A minibinder on the surface of the antitermination protein NusB

The binder covers a mostly helical face of NusB from Alphaproteobacteria, a transcription antitermination protein. A greasy strip of leucine, alanine and aromatic side chains runs through this face, with glutamines among them. Acidic residues lie at two of its edges, and a basic patch of histidine and arginine sits close to one of these. A binder here must therefore satisfy grease, charge and exposed loop backbone at once. Every complex described here is modelled, and every binding outcome is computed from such models, not measured.

The target sequence is: MAAGDKAAGPAGQGRSTARLAAVQALYQIELSDAAIEAVIEEFLAHRIGREIEGAQYAEADREHFKWLVRNASERIDELDECLGGALDTGWSVSRLGALMRALLRAATIELMARPDIPARVVMNEYVELAGAFFSRREPAFVNAALDTLARRLRAGEFVSPDDAGGDVRSSAGR

The starting binder, of 63 residues, is: RRNYSRSERLFIEFARLHNRLMFGDLDPEEREEIAEELLEVLSKLAEEDPDYYRWAIKIIFRI

Co-folded model of the target and the binder:
């Protein structure tokens, strides 16, 4: 349905592309010795978009991408501590695969440091990415972890049990 | 339900398969099947999006 239209304004759509690219860049950074800024530059040149005349949308997309990669890379210890506390018993950040870790770190930094973006928007975007990257239990795992994180980091946005878990059908029947 | 471009879909599939090979709990038959699938995705990337193909190669060789 059309719930994403309001959240998917120019900045919102740009941020979705930025999130996909950021997860990919963080995956590369963890797997290689590539310098963070070199990875960012390569992505900006080839993957997030080339210069598009007159398009503020592309610029906002590129700025969010840079912000995500830099902040998730520079604050790993803080992110992993916060994320580790949100994982189910028996799980630790070190036991995650690198792609899952990249995804959850990006989501966590947005929840921690971007109060201007609603927690449920962040959660929905990264659960969607988890569904694109993984096909089995991983999206549910991501949803559970992010729900715990969001309730801790953004308690004021979660004042009712009806808000738990979000609504994938744009509130059409929930 | 996000609309991914063809190149984004291929790249997402590459990342999924590569992550399973490197970090998944696969038996030898599963590993061979996933490796074959990865090579097919790489072939499509090489044909359809050389920039993503070059990035995928960097991931494989950890460059």
């Amino acid at each position: 349905m059309a719930a994403g239209d309001k959240a998917a304004g120019p900045a919102g759509q740009g941020r979705s592309t930025a999130r996909l690219a950021a997860v990919q860049a963080l995956y590369q950074i963890e797997l290689s010795d590539a310098a963070i800024e070199a990875v960012i530059e390569e992505f900006l040149a080839h993957r997030i978009g080339r210069e598009i005349e007159g398009a503020q949308y592309a610029e906002a997309d590129r700025e969010h991408f840079k912000w995500l990669v830099r902040n998730a890379s520079e604050r790993i210890d803080e992110l992993d501590e916060c994320l580790g506390g949100a994982l189910d018993t028996g799980w630790s950040v070190s036991r995650l695969g690198a792609l899952m870790r990249a995804l959850l770190r990006a989501a966590t930094i947005e929840l921690m440091a971007r109060p201007d973006i609603p927690a449920r928007v962040v959660m929905n975007e990264y659960v969607e990415l988890a569904g694109a990257f993984f096909s089995r239990r991983e999206p549910a795992f991501v949803n559970a972890a992010l729900d715990t994180l969001a309730r801790r980091l953004r308690a004021g946005e979660f004042v009712s049990p009806d808000d738990a878990g979000g609504d994938v059908r744009s509130s059409a029947g929930r | 339900r996000r609309n991914y471009s063809r190149s984004e879909r291929l790249f997402i599939e590459f990342a999924r398969l590569h992550n399973r090979l490197m970090f998944g709990d696969l038996d030898p038959e599963e590993r061979e099947e996933i490796a074959e699938e990865l090579l097919e995705v790489l072939s499509k990337l090489a044909e359809e999006d050389p920039d993503y193909y070059r990035w995928a190669i960097k991931i494989i060789f950890r460059i």

In the starting model, the binder's first helix lies along the target's Leu20, Gln24, Tyr27 and Phe133, and reaches Leu99 and the loop at Gly97. Its third helix faces the target's Glu42, Phe43, His46 and Arg47, while its N-terminal loop rests near Ser16 and Glu128. Below, each mutated residue belongs to the binder, and each mutant is compared with the parent, the best design so far.

The first mutant combines arginine 2 to tyrosine with glutamate 8 to arginine. Arg2, in the loop, packs against the target's Ser16 and makes a backbone hydrogen bond to Glu128; Glu8, on helix 1, packs on Leu20. The double variant shows reduced predicted binding to the target, and the parent is kept. Neither new side chain is placed reliably, so the contacts do not explain the loss or assign it to one mutation.

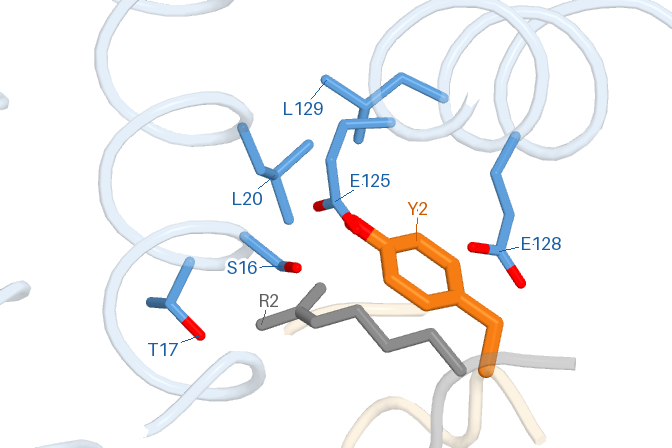
Close-up of arginine 2 to tyrosine near the target's Ser16, Leu20, Glu125 and Glu128, with the old side chain gray, the new one orange and target residues blue. Dashes in these pictures mark polar contacts in a single prediction; some don't hold up in repeat predictions, and the text doesn't count them.

The next mutation is aspartate 51 to proline, at the start of helix 3, where Asp51 packs on the target's His46. When it is introduced into the parent, predicted binding improves, and Pro51 is carried forward. The proline itself only grazes the target's Glu42 and Arg47. Elsewhere, the binder's Ser5 gains a hydrogen bond to the target's Glu51 and Phe11 reaches Arg47, while Trp55 and Lys58 give up some packing. Removing a negative charge from the neighbourhood of Glu42 may help.

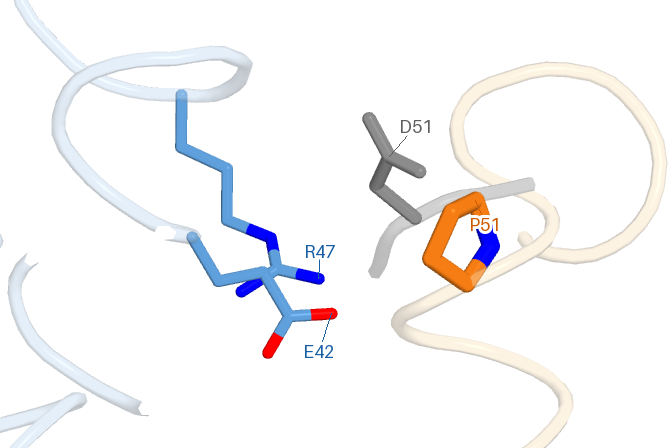
Close-up of aspartate 51 to proline beside the target's Glu42 and Arg47, with the old binder laid onto the new pose.

Glutamate 8 to tyrosine is tried alone, replacing a side chain that packs on the target's Leu20. The mutation appears, in the model, to compromise binding, and the parent stands. Tyr8 actually touches more: Thr17, Leu20, Ala21 and Glu51 of the target, with a side-chain hydrogen bond to the backbone of Arg47. The binder's Arg2 meanwhile exchanges its hydrogen bonds to Thr17 and Glu128 for salt bridges with Glu125 and Glu128. Contact count does not explain the result; losing a negative charge near the basic Arg47 may contribute.

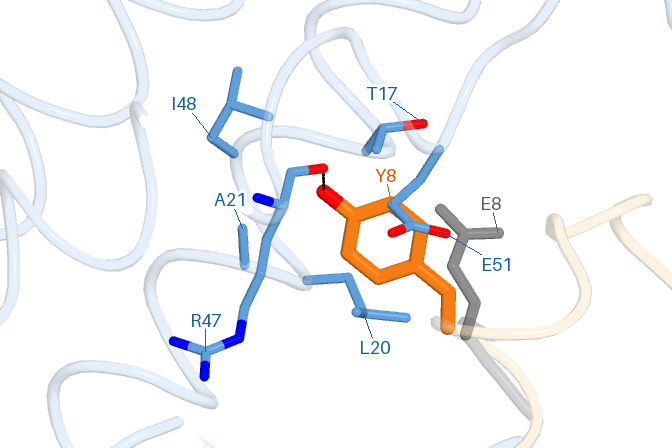
Close-up of glutamate 8 to tyrosine near the target's Thr17, Leu20, Ala21, Arg47 and Glu51.

Two helix 3 mutations come together: proline 51 to tyrosine and tryptophan 55 to phenylalanine. Pro51 has only marginal contact with the target, whereas Trp55 packs on Gln28, Leu31 and Ser32. Owing to this pair, the modelled complex weakens, and the parent is retained. The pose shifts: Tyr51 packs on His46, and Phe55 moves to Glu42, Phe43 and His46. Lys58 gains a salt bridge with Glu42, but Ser5 loses Glu51. The bulk of Tyr51 may be awkward here, though the pair does not separate the two effects.

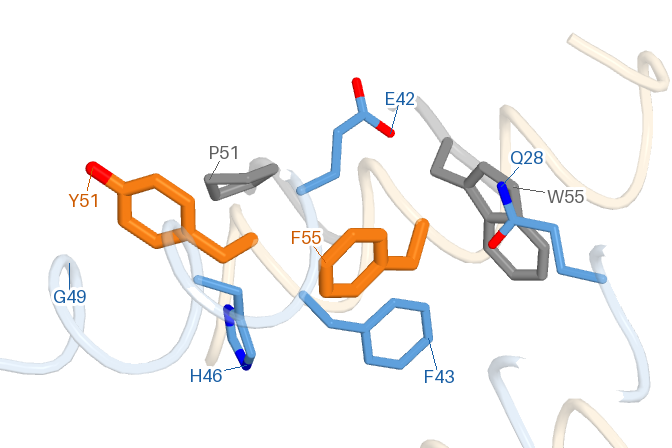
Close-up of proline 51 to tyrosine and tryptophan 55 to phenylalanine near the target's Gln28, Glu42, Phe43 and His46, with the old binder laid onto the new pose.

Another double mutant carries asparagine 19 to valine and phenylalanine 23 to glutamine, both on helix 1. Asn19 makes a backbone hydrogen bond to the target's Tyr27, while its side chain bonds to the backbone of Leu99 and packs there; Phe23 packs on Gly97 and Ala98. With both changes on the binder, predicted binding is down versus the parent, which remains in place. Val19 keeps only the packing on Leu99, Gln23 finds no steady partner, and the pose shifts. Valine cannot replace the side-chain hydrogen bond, and polar glutamine is a poor substitute for an aromatic ring, which may account for the loss.

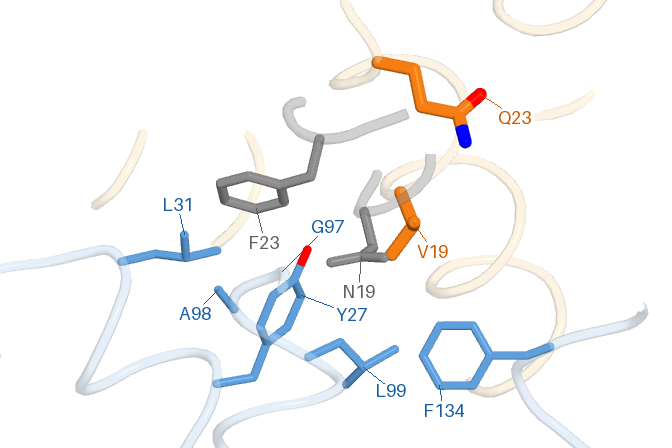
Close-up of asparagine 19 to valine and phenylalanine 23 to glutamine near the target's Tyr27, Gly97, Ala98 and Leu99.

Asparagine 19 to phenylalanine tests the same position alone, against the same hydrogen bonds to Tyr27 and Leu99. Computationally, the binder carrying it binds far less favorably than the parent, which is kept. The new ring has no trustworthy placement. Phenylalanine is larger than asparagine and its side chain cannot hydrogen bond, so either property could be responsible.

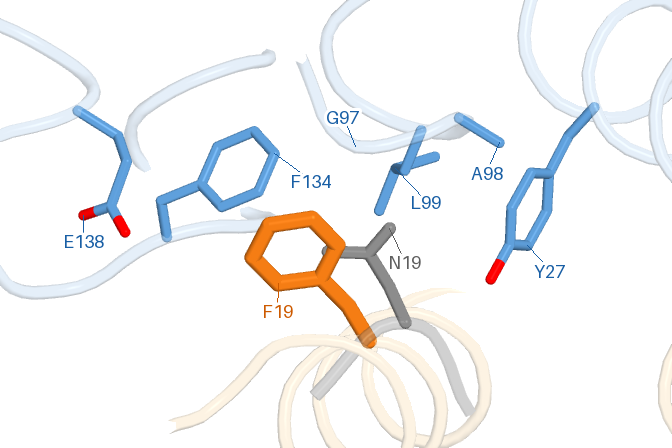
Close-up of asparagine 19 to phenylalanine near the target's Tyr27, Gly97, Ala98, Leu99 and Phe134.

Phenylalanine 11 to lysine alters the middle of helix 1, where Phe11 packs on the target's Gln24 and Arg47. The variant shows reduced predicted binding to the target, and Phe11 stays. Lys11 still packs against Arg47, but now brings one positive charge up to another, a probable source of repulsion. Ser5 also loses its hydrogen bond to the target's Glu51.

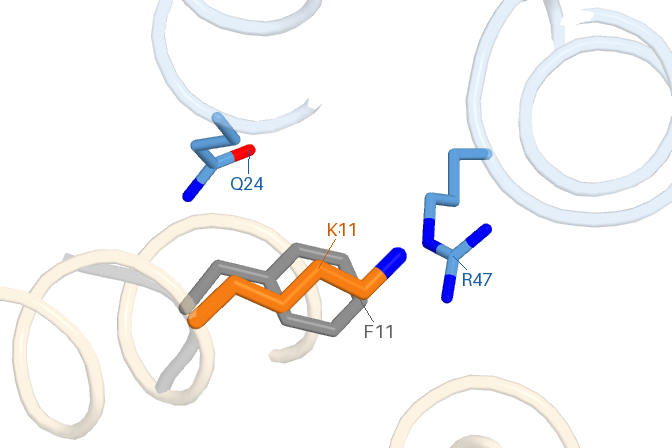
Close-up of phenylalanine 11 to lysine near the target's Gln24 and Arg47.

The following mutant pairs tyrosine 4 to phenylalanine with phenylalanine 23 to tyrosine. Tyr4 packs on the target's Leu20 and Ala132, and Phe23 on Gly97 and Ala98. When both are introduced into the parent, predicted binding holds steady, and the parent is not replaced. Phe4 keeps both contacts, while Tyr23 retains only Gly97. All four residues involved are aromatic, which may be why so little changes.

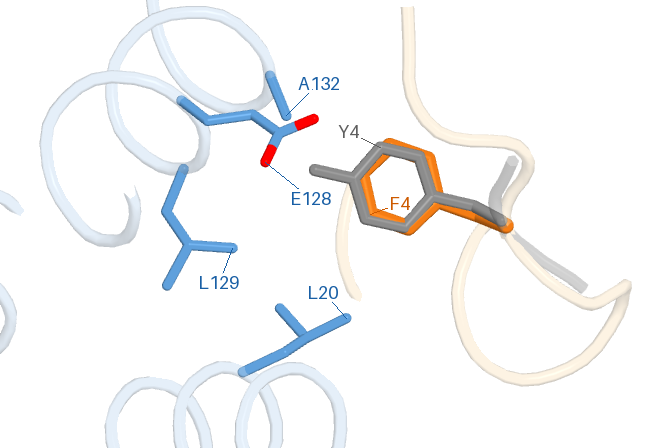
Close-up of tyrosine 4 to phenylalanine near the target's Leu20, Glu128 and Ala132.

Alanine 15 to leucine is now combined with tryptophan 55 to phenylalanine. Ala15 packs on the target's Tyr27, Leu99 and Phe133; Trp55 packs on Gln28, Leu31 and Ser32. Together the mutations appear to boost binding in the model, and both enter the parent. Leu15 keeps its neighbours and adds Gln24. As the pose shifts, Phe55 packs on Glu42, Phe43 and His46, and Lys58 gains a salt bridge with Glu42, although Phe11 loses Arg47. The larger greasy side chain at 15 probably fills the surface better, but the share owed to each mutation is unresolved.

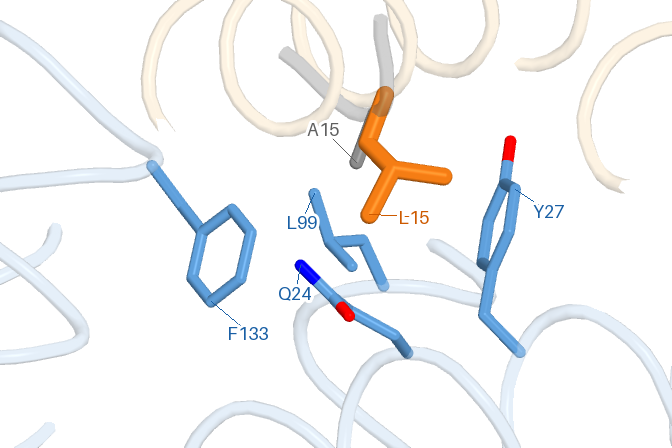
Close-up of alanine 15 to leucine near the target's Gln24, Tyr27, Leu99 and Phe133.

Phenylalanine 11 to lysine returns in this new background, where Phe11 packs on the target's Gln24 alone. Owing to the mutation, the modelled complex weakens, and the parent is unchanged. Lys11 still packs on Gln24 and even gains a hydrogen bond to His46. That bond evidently does not compensate; a charged chain may simply suit this spot less well than an aromatic one.

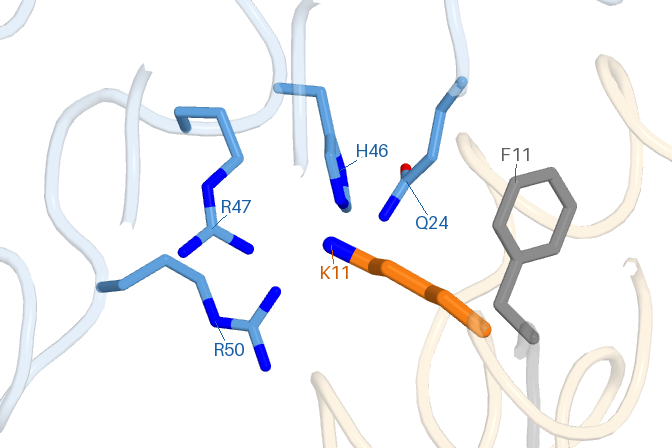
Close-up of phenylalanine 11 to lysine near the target's Gln24, His46, Arg47 and Arg50.

Near the C-terminus, arginine 62 to tyrosine replaces a side chain that hydrogen bonds to the backbone of the target's Leu31 and packs on Ser32. With this change on the binder, predicted binding is far down versus the parent, and Arg62 remains. Tyr62 cannot be placed with confidence, so the contacts leave the size of the drop unexplained.

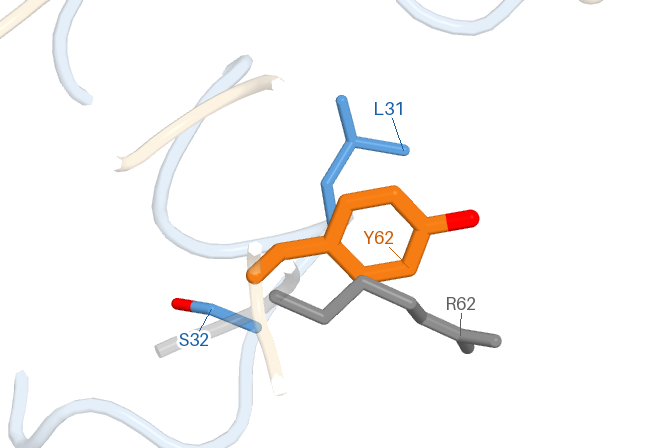
Close-up of arginine 62 to tyrosine near the target's Leu31 and Ser32.

Arginine 62 to glycine removes the same side chain altogether, along with its bond to Leu31. Computationally, the binder carrying it binds unfavorably compared with the parent, which is kept. Gly62 makes only slight contact with the target's Leu31, Ser32 and Asp33. Having no side chain, it cannot replace the lost hydrogen bond, a likely reason for the decline.

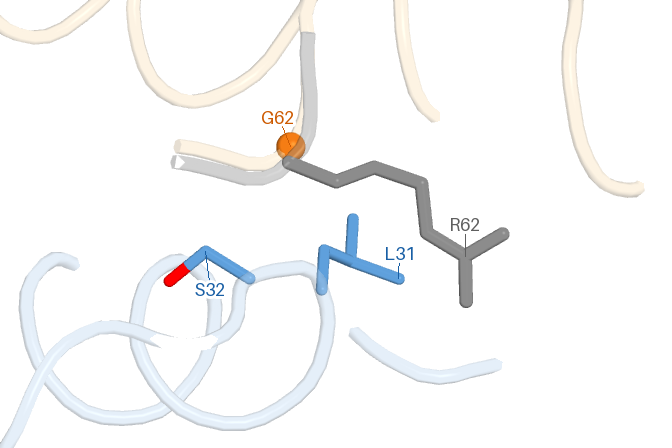
Close-up of arginine 62 to glycine near the target's Leu31 and Ser32.

Phenylalanine 23 to tyrosine and phenylalanine 55 to tyrosine are made together. Phe23 packs on the target's Leu31, Gly97 and Ala98, and Phe55 on Glu42, Phe43 and His46. The double variant shows far weaker predicted binding to the target, and both phenylalanines stay. Tyr23 keeps all its contacts, but Tyr55 keeps only Phe43. The added polar hydroxyl at 55 is the likelier culprit, though the two are not separated.

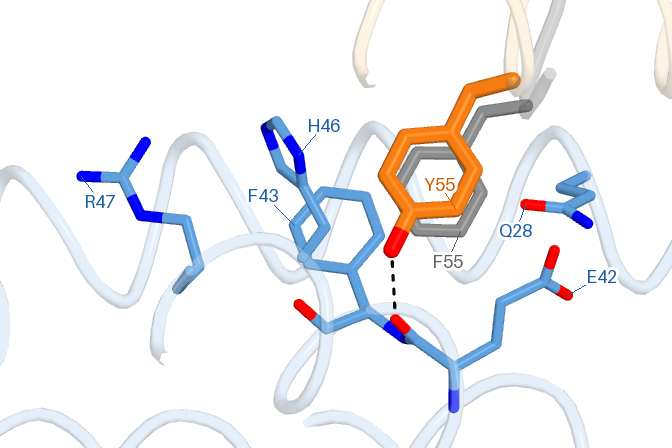
Close-up of phenylalanine 55 to tyrosine near the target's Glu42, Phe43, His46 and Arg47.

Serine 5 to proline is next joined to arginine 62 to glycine. Ser5 has no steady contact with the target in this parent; Arg62 has its bond to Leu31 and its packing on Ser32. When the pair is introduced into the parent, predicted binding improves, and both mutations are carried forward. Pro5 packs on the target's Ile52, while Gly62 again makes little contact. Glu8 gains a hydrogen bond to Gln24 and a salt bridge with Arg47. Since glycine 62 alone lowers the prediction, the gain probably depends on Pro5, whose greasy ring suits Ile52.

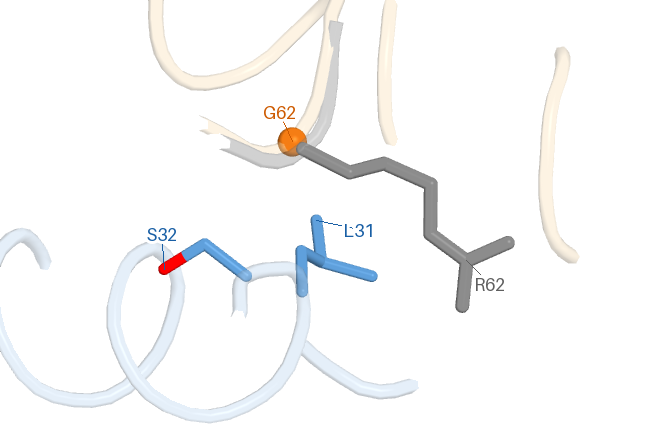
Close-up of arginine 62 to glycine near the target's Leu31 and Ser32.

Phenylalanine 11 to lysine is examined once more, with Phe11 again packing on the target's Gln24 and Arg47. In this parent the mutation appears to compromise modelled binding severely, and it is not kept. Lys11 sits close to the like-charged Arg47. Pro5 loses Ile52, and Glu8 loses both Gln24 and Arg47, although the binder's Tyr52 gains Gln24. Charge repulsion again offers a reasonable explanation.

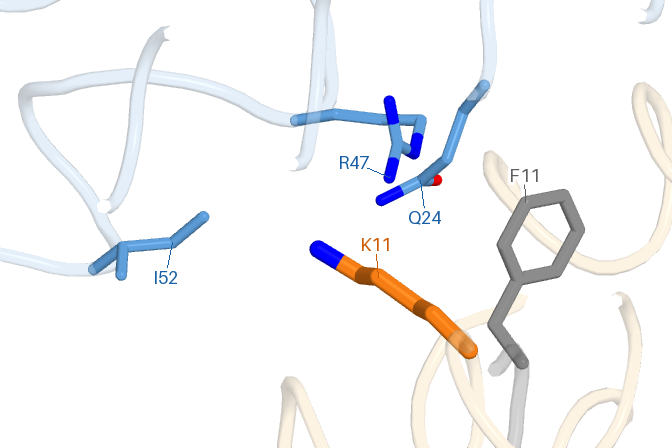
Close-up of phenylalanine 11 to lysine near the target's Gln24, Arg47 and Ile52.

The same lysine at 11 is then paired with lysine 58 to arginine. Phe11 packs on the target's Gln24 and Arg47; Lys58 packs on Glu42 and forms a salt bridge with it. Owing to the two mutations, the modelled complex weakens greatly, and the parent persists. Lys11 again crowds Arg47, and Arg58 finds no steady contact despite keeping the positive charge. Losing the salt bridge may add to the harm, but lysine 11 already does badly alone.

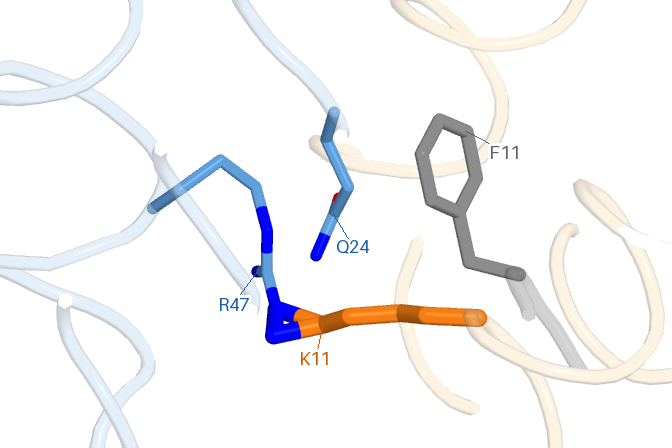
Close-up of phenylalanine 11 to lysine near the target's Gln24 and Arg47.

Glutamate 13 to arginine reverses a charge on helix 1 at a residue with no steady contact with the target. With arginine on the binder, predicted binding is flat versus the parent, which is kept. Arg13 also touches nothing steadily. The binder's Arg54 loses its salt bridge with Glu42, at no evident cost. Position 13 probably lies too far from the target for its charge to matter much.

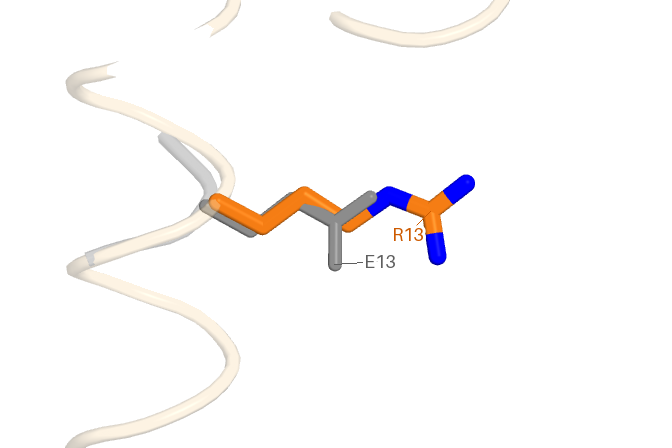
Close-up of glutamate 13 to arginine, with no target residue close enough to be drawn.

Arginine 2 to tyrosine reappears, now with leucine 15 to phenylalanine. Arg2 contacts the target's Ser16 and Glu128 and forms a salt bridge with Glu125; Leu15 packs on Gln24, Tyr27 and Phe133. Computationally, the binder carrying both binds comparably to the parent, which is retained. Tyr2 keeps only packing on Glu128, whereas Phe15 adds Leu99. The larger ring at 15 may offset what is lost at 2, but the pair cannot show this.

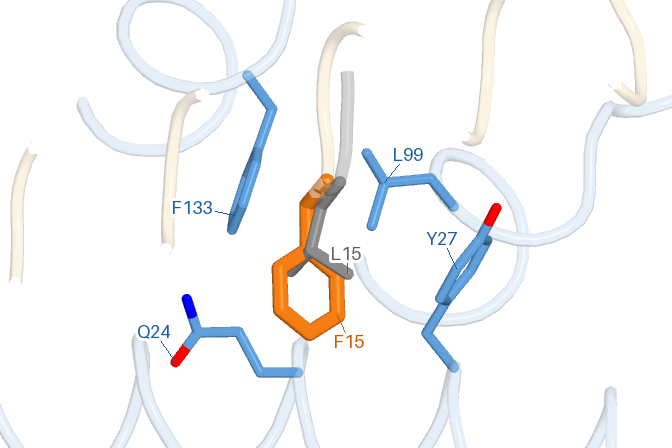
Close-up of leucine 15 to phenylalanine near the target's Gln24, Tyr27, Leu99 and Phe133.

A further mutant joins phenylalanine 11 to glutamine with asparagine 19 to tryptophan. Phe11 packs on the target's Gln24 and Arg47, and Asn19 holds its hydrogen bonds to Tyr27 and Leu99. The double variant shows sharply reduced predicted binding to the target, and the parent stays. Gln11 hydrogen bonds to Gln24, and Trp19 packs on Gly97, Leu99 and Phe134, but Asn19's hydrogen bonds are gone. Their loss, with that of the aromatic ring at 11, plausibly outweighs the new packing.

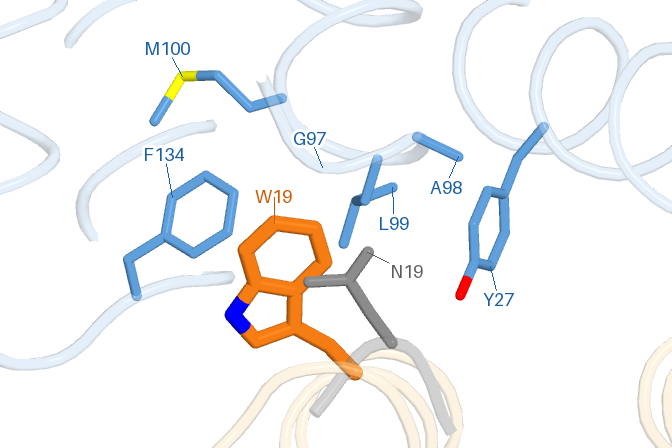
Close-up of asparagine 19 to tryptophan near the target's Tyr27, Gly97, Leu99 and Phe134.

The best design overall is thus the parent carrying proline 5, leucine 15, proline 51, phenylalanine 55 and glycine 62. It is predicted to bind far better than the starting binder, and its modelled interface is confident. Its sequence is: RRNYPRSERLFIEFLRLHNRLMFGDLDPEEREEIAEELLEVLSKLAEEDPPYYRFAIKIIFGI

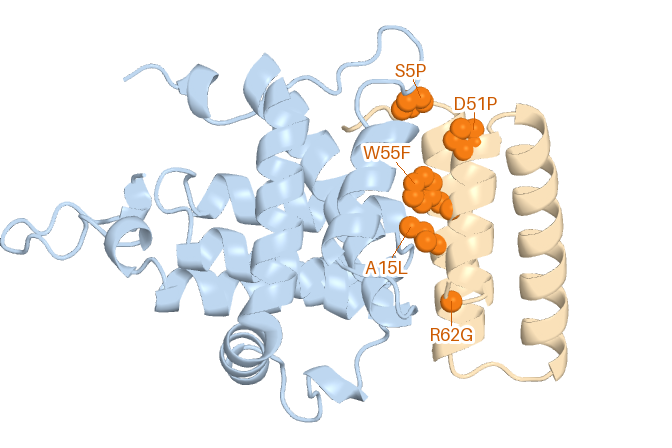
The whole final complex, with the target pale blue, the binder pale orange and the side chains that differ from the start shown as orange spheres.

Taken together, the predictions favor a binder whose first helix supplies most of the grip. Position 11 wants an aromatic side chain over the target's Gln24 and Arg47: lysine fails in every background tried, and glutamine fails in a pair. Position 19 wants asparagine, which bonds to Tyr27 and Leu99; no replacement tried there does well, and phenylalanine fails alone. Position 15 favors a large greasy side chain against Tyr27 and Phe133, though leucine and phenylalanine were each tested only in pairs. Position 23 appears to want an aromatic ring by the Gly97 loop, and position 4 tolerates tyrosine or phenylalanine over Leu20 and Ala132.

Near the target's basic Arg47, the predictions favor an acidic residue at position 8 and advise against added positive charge at 11. On helix 3, proline is preferred to aspartate at 51, phenylalanine seems to suit 55 better than tyrosine, and lysine 58 pairs well with Glu42. Proline 5 looks useful against Ile52, but it arrived with glycine 62, which is unfavorable alone; proline 5 with arginine 62 remains untested. Arginine 2 has fitting acidic partners, yet its importance is unsettled, and position 13 appears free to vary.